# Mutating a minibinder against a Nocardia potassium transporter

The target was a potassium transporter from an unclassified Nocardia, possibly just one domain of it.

Target sequence: MDLKITTETFGQDDQSWLASAEGTDRARTITLDLTTFTAGTHYPNGYLKSGYALKKLGSGKYGLFSVGDESAASIAGHWLTAVRVPTGATKVSGALLWHGSVLAAKCPHTVNAAGQATAKQITYF

Starting binder: SLSPREYGRAFQEFLRRNRPRYERLQDEMQRYAQDGGEDPDAEREIQRGLQRFMRDFERFLRERQ

Computed backbone of the complex, before any changes:
Amino acid sequence: MDLKITTETFGQDDQSWLASAEGTDRARTITLDLTTFTAGTHYPNGYLKSGYALKKLGSGKYGLFSVGDESAASIAGHWLTAVRVPTGATKVSGALLWHGSVLAAKCPHTVNAAGQATAKQITYF
Amino acid sequence: SLSPREYGRAFQEFLRRNRPRYERLQDEMQRYAQDGGEDPDAEREIQRGLQRFMRDFERFLRERQ
């Protein structure tokens, strides 16, 4: 029931976190495990913005990399393609920027220095 | 060439100019997820489409510089 809002929400994504074109043509299609996200925080209007730092899960899906995860996980990359999340969805697919440059302060959540240090293929500005 | 702060705006402009194609790519990726995401042939086709789309972004930047 969000067909009418598709056009209205398209312009709400903020790509300002992307700091280079490097690696964008090597972005990979991935699936997110939405149980690692909080709907009211990360897609309160059903729209998951680009720019979130992600970690690879044991399932092969990707989850949100949160402050504190750096002790046991690494940032695999950043969510490149904003997506509409259907009500009740447990997963969505889109693109991972696994190599490139990111303006950390422009990401839609906190990407702390310790987390940034875990990323092997991302240059943070 | 662009400064780091300018790439996001350029990408946003590219997405606007290519909105129907971008939305179709998003729909294809979501259908793949709904099918369980375990068909390697479908995954490769989606991956190729994504890579072509993003190569067009790089071309868009070169033509504007």

All structures and binding effects below came from computer prediction, not from measurements at the bench.

## L15F, Q47M, R55I and E58F

In the starting design, the first template, L15 lay against target F10 and Q15, and Q47 hydrogen-bonded to target A27 and T29. Binder R55 grazed target D25, while E58 pressed against that like-charged residue.

The mutant was predicted to bind far more weakly and was dropped. It had no reliable pose. Methionine cannot replace glutamine's hydrogen bonds, but any of the mutations could have been responsible.

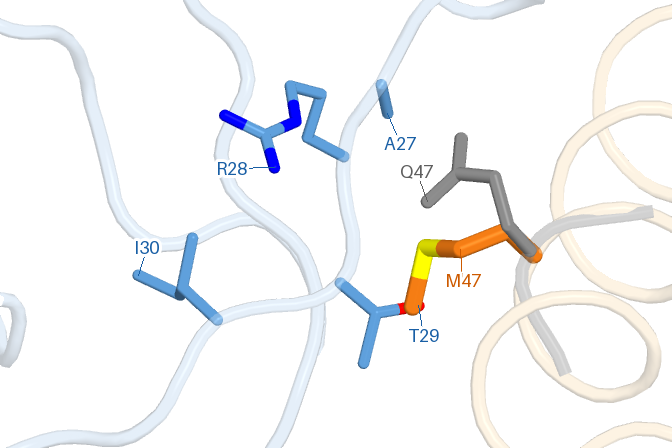
Q47M overlaid on the template's pose near target A27, R28 and T29, with the old side chain gray, the new one orange and target residues blue. Only one of the repeated predictions is pictured each time, with dashes for its possible hydrogen bonds; a bond that most other predictions lack is treated as absent in the text.

## Y7Q, Y22W, Q30N and I46L

Binder Y7 covered target A19, S20 and A21, Y22 touched F10 and T81, and I46 touched T29. Binder Q30 rested on target V92 and hydrogen-bonded to the S93 backbone.

Predicted binding was weaker, so the template stayed. Binder Q7 bonded to the target's A21 backbone, W22 kept only T81, and L46 hardly reached T29. Binder N30 switched to target V83, R84 and P86, and A33 lost its backbone bond to K91. Loosening that strand may have contributed.

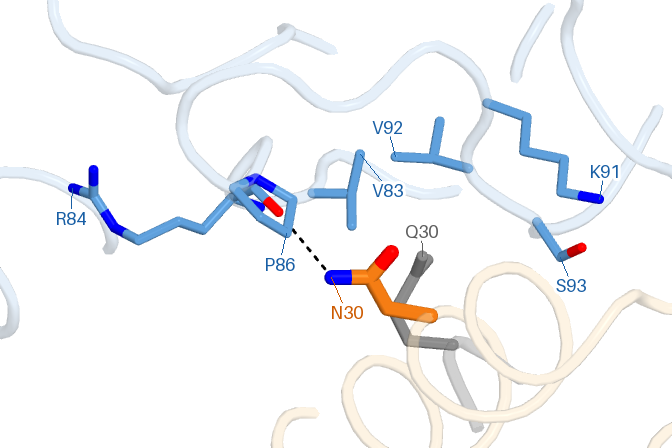
Q30N among target V83, R84, P86, V92 and S93.

## Q30A

Alanine alone replaced the glutamine that contacted target V92 and S93. This mutant was predicted to bind far more weakly and was discarded. No dependable pose emerged, suggesting that the amide's reach to the target backbone helped anchor the binder.

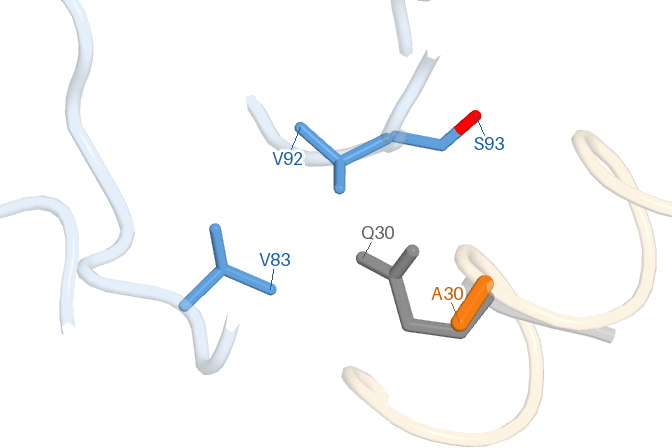
Q30A overlaid on the template's pose beside target V83, V92 and S93.

## R16M, Q30R, E43R and E58T

Binder R16 brushed target F10, Q30 bonded to S93, E43 formed a salt bridge with R28, and E58 faced D25.

Much weaker predicted binding ruled this mutant out. It could not be placed confidently. Losing Q30 and putting a positive charge opposite target R28 were both plausible causes.

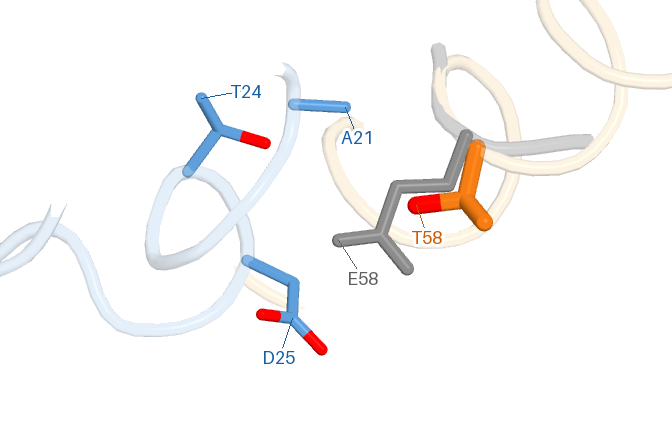
E58T overlaid on the template's pose near target A21, T24 and D25.

## E58F

Here only the glutamate beside target D25 changed. The mutant was predicted to bind far more weakly, lacked a reliable pose and was dropped. Removing the repulsion was apparently not enough, perhaps because a greasy ring makes a poor neighbor for a carboxylate.

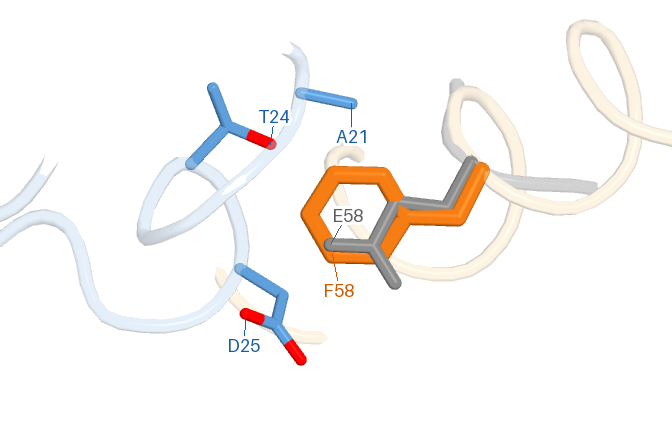
E58F overlaid on the template's pose near target A21, T24 and D25.

## P4F, R19E, Y32K and L50E

Binder P4 touched target A19 and F125, R19 lay on T7 and F10, and Y32 skimmed S93. Binder L50 nestled against target A27, R28 and A95.

Predicted binding was far weaker, and the template stood. With no trustworthy pose, the cause remained open, though a charge in L50's largely nonpolar site could have been costly.

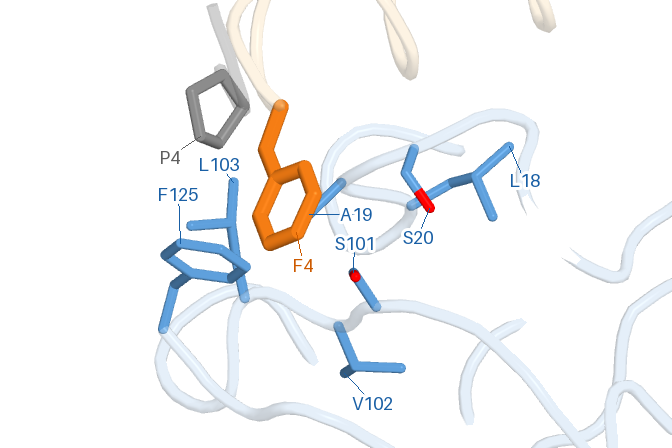
P4F overlaid on the template's pose near target A19, L103 and F125.

## E43K, I46L, Q47W and M54F

Binder E43 paired with target R28, I46 touched T29, Q47 bonded to A27 and T29, and M54 lay across T24, D25 and L80.

The combination was predicted to bind much more weakly and was set aside. No convincing pose was found. Charge reversal and added bulk may both have hurt.

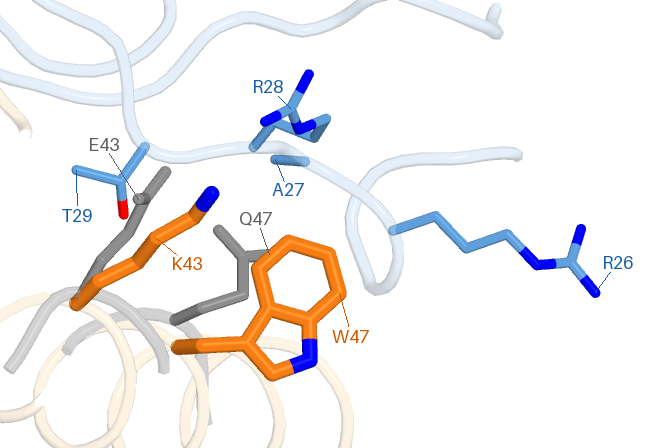
Q47W and E43K overlaid on the template's pose near target A27, R28 and T29.

## Y7F

This removed just the hydroxyl from the tyrosine on target A19, S20 and A21. The mutant was predicted to bind far more weakly and was not kept.

Binder F7 retained target A19 and S20 but lost A21, while M29 slipped off T29 and L50 off R28. The hydroxyl may have helped seat the helix, though the contacts did not fully explain so large an effect.

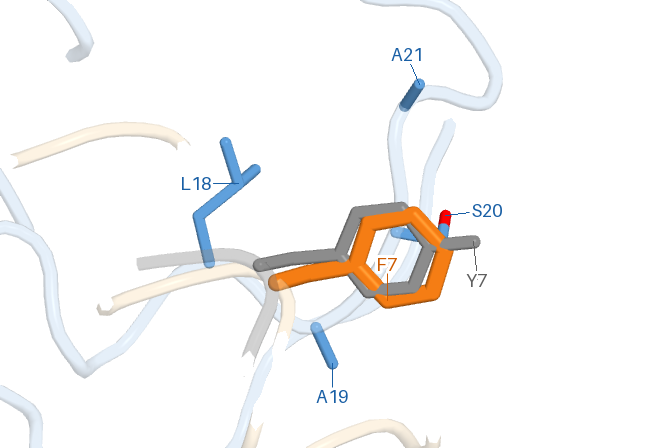
Y7F beside target A19, S20 and A21.

## Y22H, E28A, I46A and E58R

Binder Y22 touched target F10 and T81, I46 touched T29, and E58 sat by D25. Binder E28 had no lasting target contact.

Far weaker binding was predicted, leaving the template unchanged. There was no reliable pose to show which mutation mattered.

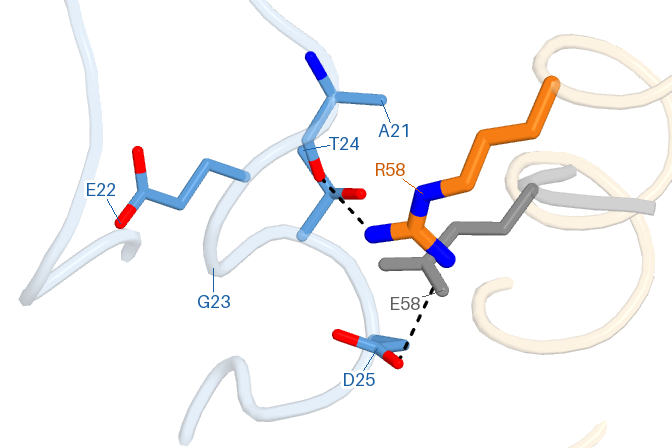
E58R near target A21, T24 and D25.

## I46A

The isoleucine against target T29 was trimmed to alanine on its own. This mutant was predicted to bind more tightly and became the template.

Binder A46 scarcely touched T29, so new contacts did not explain the gain. Alanine's preference for helices, or reduced crowding, might have helped.

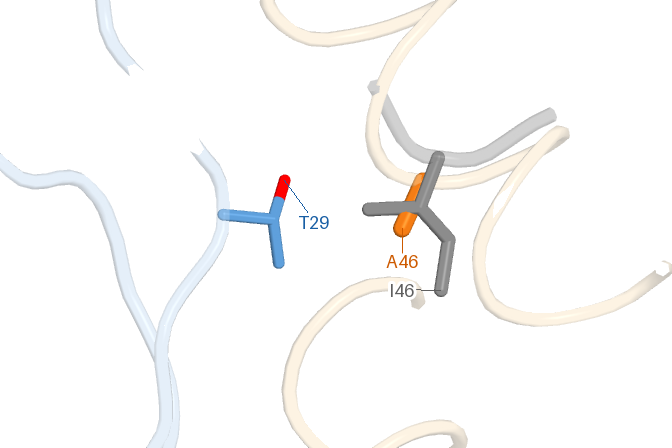
I46A beside target T29.

## F53L

Binder F53 made no consistent target contact. With leucine there, the mutant was predicted to bind more weakly and was dropped. Leucine did not engage the target either, so any explanation was indirect, perhaps poorer packing between the binder's helices.

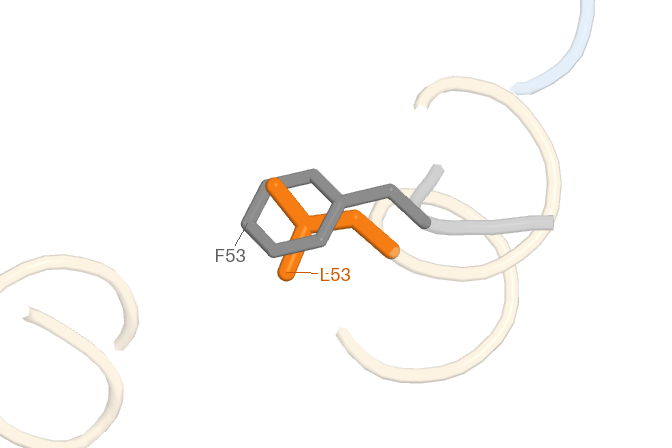
F53L, with no target residue near enough to draw.

## Q51R

Binder Q51 only grazed target D25. Arginine gave weaker predicted binding and was not retained. It formed no salt bridge, still just grazing D25, and binder F57 lost target L18. Merely having a positive charge nearby seemed insufficient.

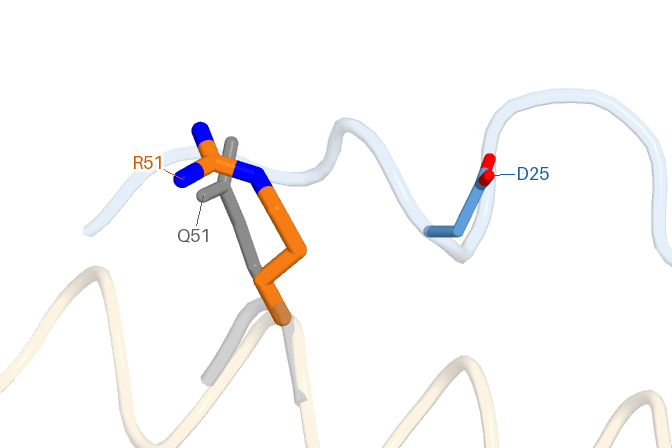
Q51R near target D25.

## Q47W

Binder Q47 leaned on target R28 and hydrogen-bonded to the A27 and T29 backbones and to the T29 side chain. With tryptophan alone, the mutant was predicted to bind far more weakly, and the template stayed.

No dependable pose remained. Like methionine earlier, tryptophan probably could not match an amide that both donates and accepts hydrogen bonds.

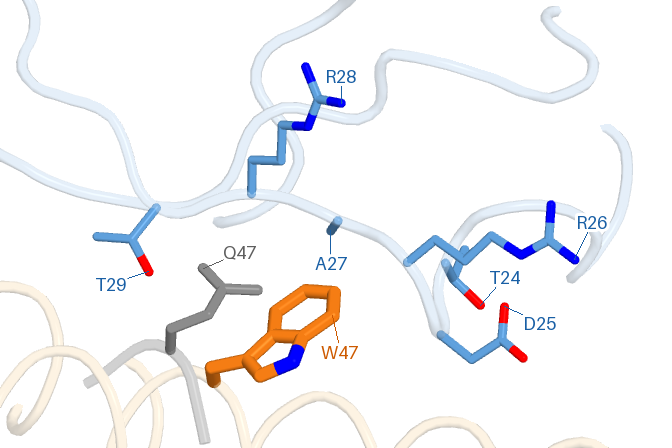
Q47W near target A27, R28 and T29.

## E58R

Binder E58 still placed its negative charge near target D25. Arginine, now introduced singly, was predicted to tighten binding and joined I46A in the template.

Binder R58 made a salt bridge with target D25 and a hydrogen bond to the A21 backbone, while Q30 gained V83 and A33 gained V92. Turning repulsion into attraction was the likely benefit, which neither phenylalanine nor threonine could offer. In hindsight, Y22H, E28A or both had probably undermined the earlier mutant carrying I46A and E58R.

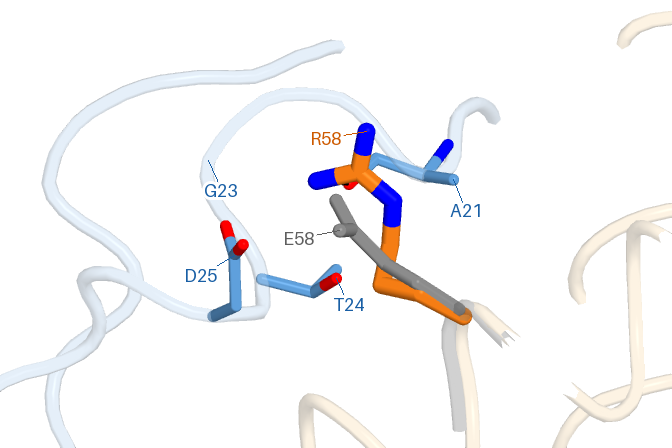
E58R beside target A21 and D25.

## R5E, G37L, G49A and L61V

Binder R5 brushed target L103, G37 brushed T31, and L61 rested on A21. Binder G49 had no steady contact.

Predicted binding was essentially unchanged, so the template was retained. Binder E5 and V61 kept their predecessors' contacts, while L37 and A49 had none. Binder F57 gained target A21 and Y32 lost T29. These peripheral positions seemed tolerant, although effects could have cancelled.

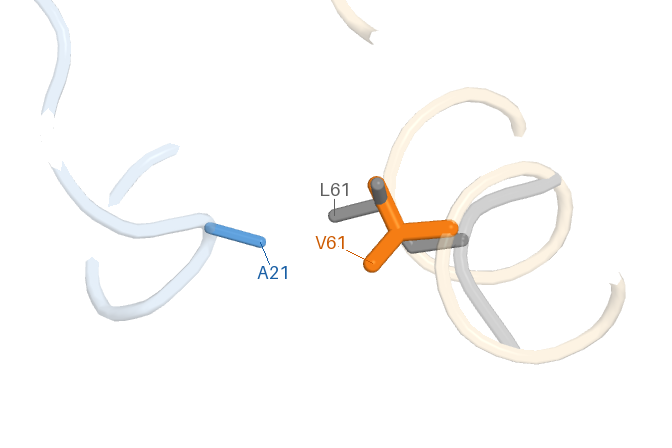
L61V beside target A21.

## Q26N, M29L, A33M and F57Y

Binder Q26 bonded to the target's A82 backbone, and M29 spanned T29, T81, S93 and G94. Binder A33 touched target V92 and S93, and F57 touched L18 and T24.

The mutant was predicted to bind much more weakly and was abandoned. It gave no reliable pose. Asparagine might have fallen short of A82, or methionine might have crowded the strand, but neither was tested alone.

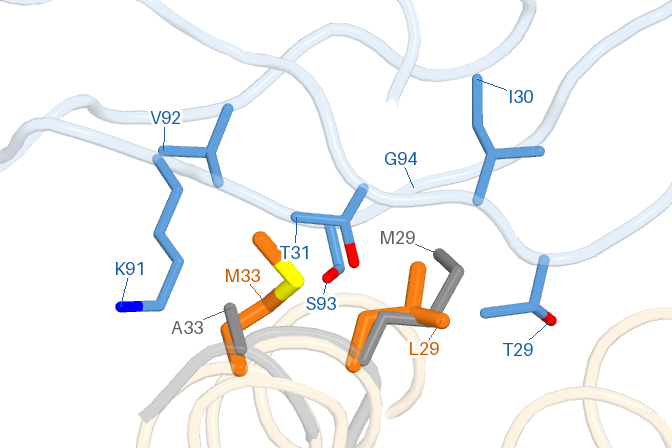
A33M and M29L overlaid on the template's pose near target T29, V92, S93 and G94.

## P4I, Q12N, M29F and Y32F

Binder P4 touched target F125 and Q12 touched Q15. Binder M29 covered target T29, T81, S93 and G94, with Y32 alongside on T29 and S93.

Tighter binding was predicted, and all four mutations entered the template. Binder I4 reached target L103 as well as F125, N12, F29 and F32 kept the same partners, and A33 lost S93. Broader nonpolar packing, including a flat ring over target G94, may have helped, but no single mutation could be credited.

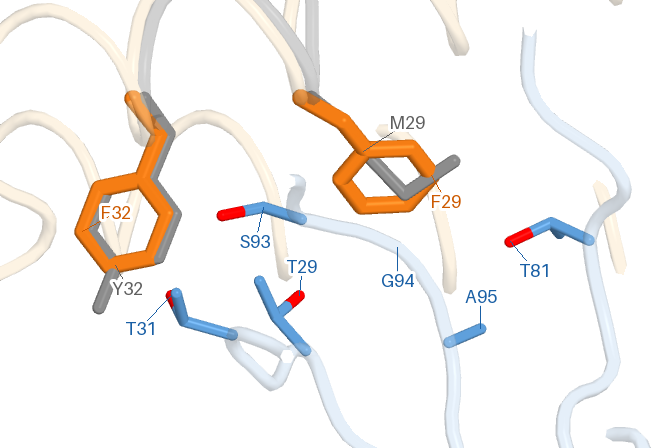
M29F and Y32F near target T29, T81, S93 and G94.

## E38D

Binder E38 sat in the loop between the helices without steady target contact. Shortening it left predicted binding about the same, and the template stood. Aspartate also stayed clear of the target, which probably explained the indifference.

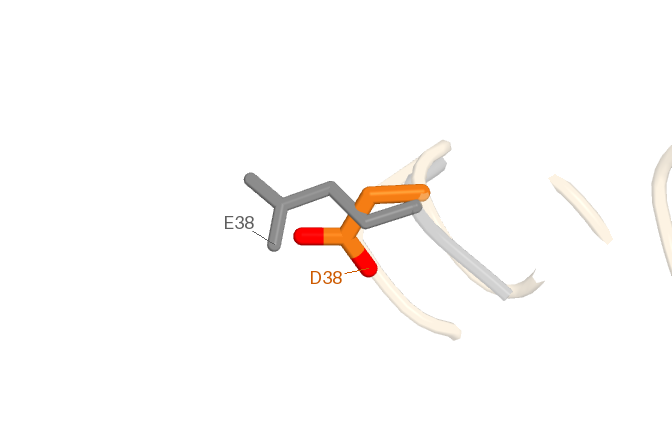
E38D, with no target residue close enough to show.

## What this target wants from a binder

The best design carried P4I, Q12N, M29F, Y32F, I46A and E58R. It was predicted to bind far more tightly than the start, with a confidently modelled interface.

Final binder: SLSIREYGRAFNEFLRRNRPRYERLQDEFQRFAQDGGEDPDAEREAQRGLQRFMRDFRRFLRERQ

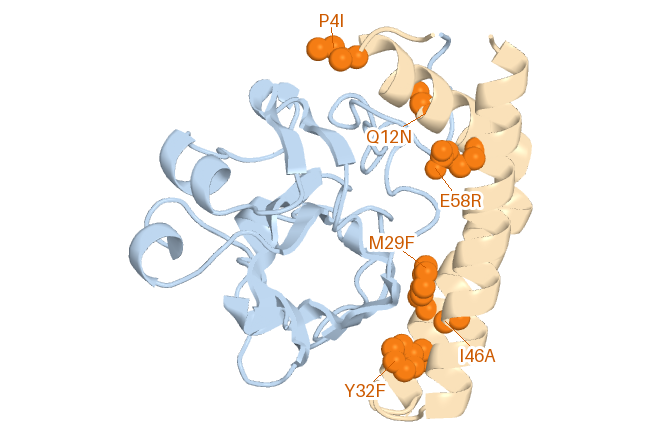
The final complex, with the target pale blue, the binder pale orange and the mutated side chains as orange spheres.

The predictions favor polar side chains that reach the target's backbone: glutamine at binder position 30 for S93, glutamine at 47 for A27 and T29, and arginine at 58 for A21 and the charge of D25. They also favor tyrosine at 7, a small residue at 46 and phenylalanine at 53, even though 53 makes no steady target contact.

With less direct evidence, they favor keeping binder Y22 and Q26 on target A82 and E43 opposite R28. Nonpolar packing completes the modelled interface: binder I4 on target L103 and F125, F29 and F32 over T29 and S93, F11 and M54 on L80, L50 on A27 and A95, and F57 on L18.

The predictions argue against replacing the anchoring glutamines, removing Y7's hydroxyl, putting an acid or a hydrophobic ring at position 58, or adding a positive charge at 51, where it found no partner.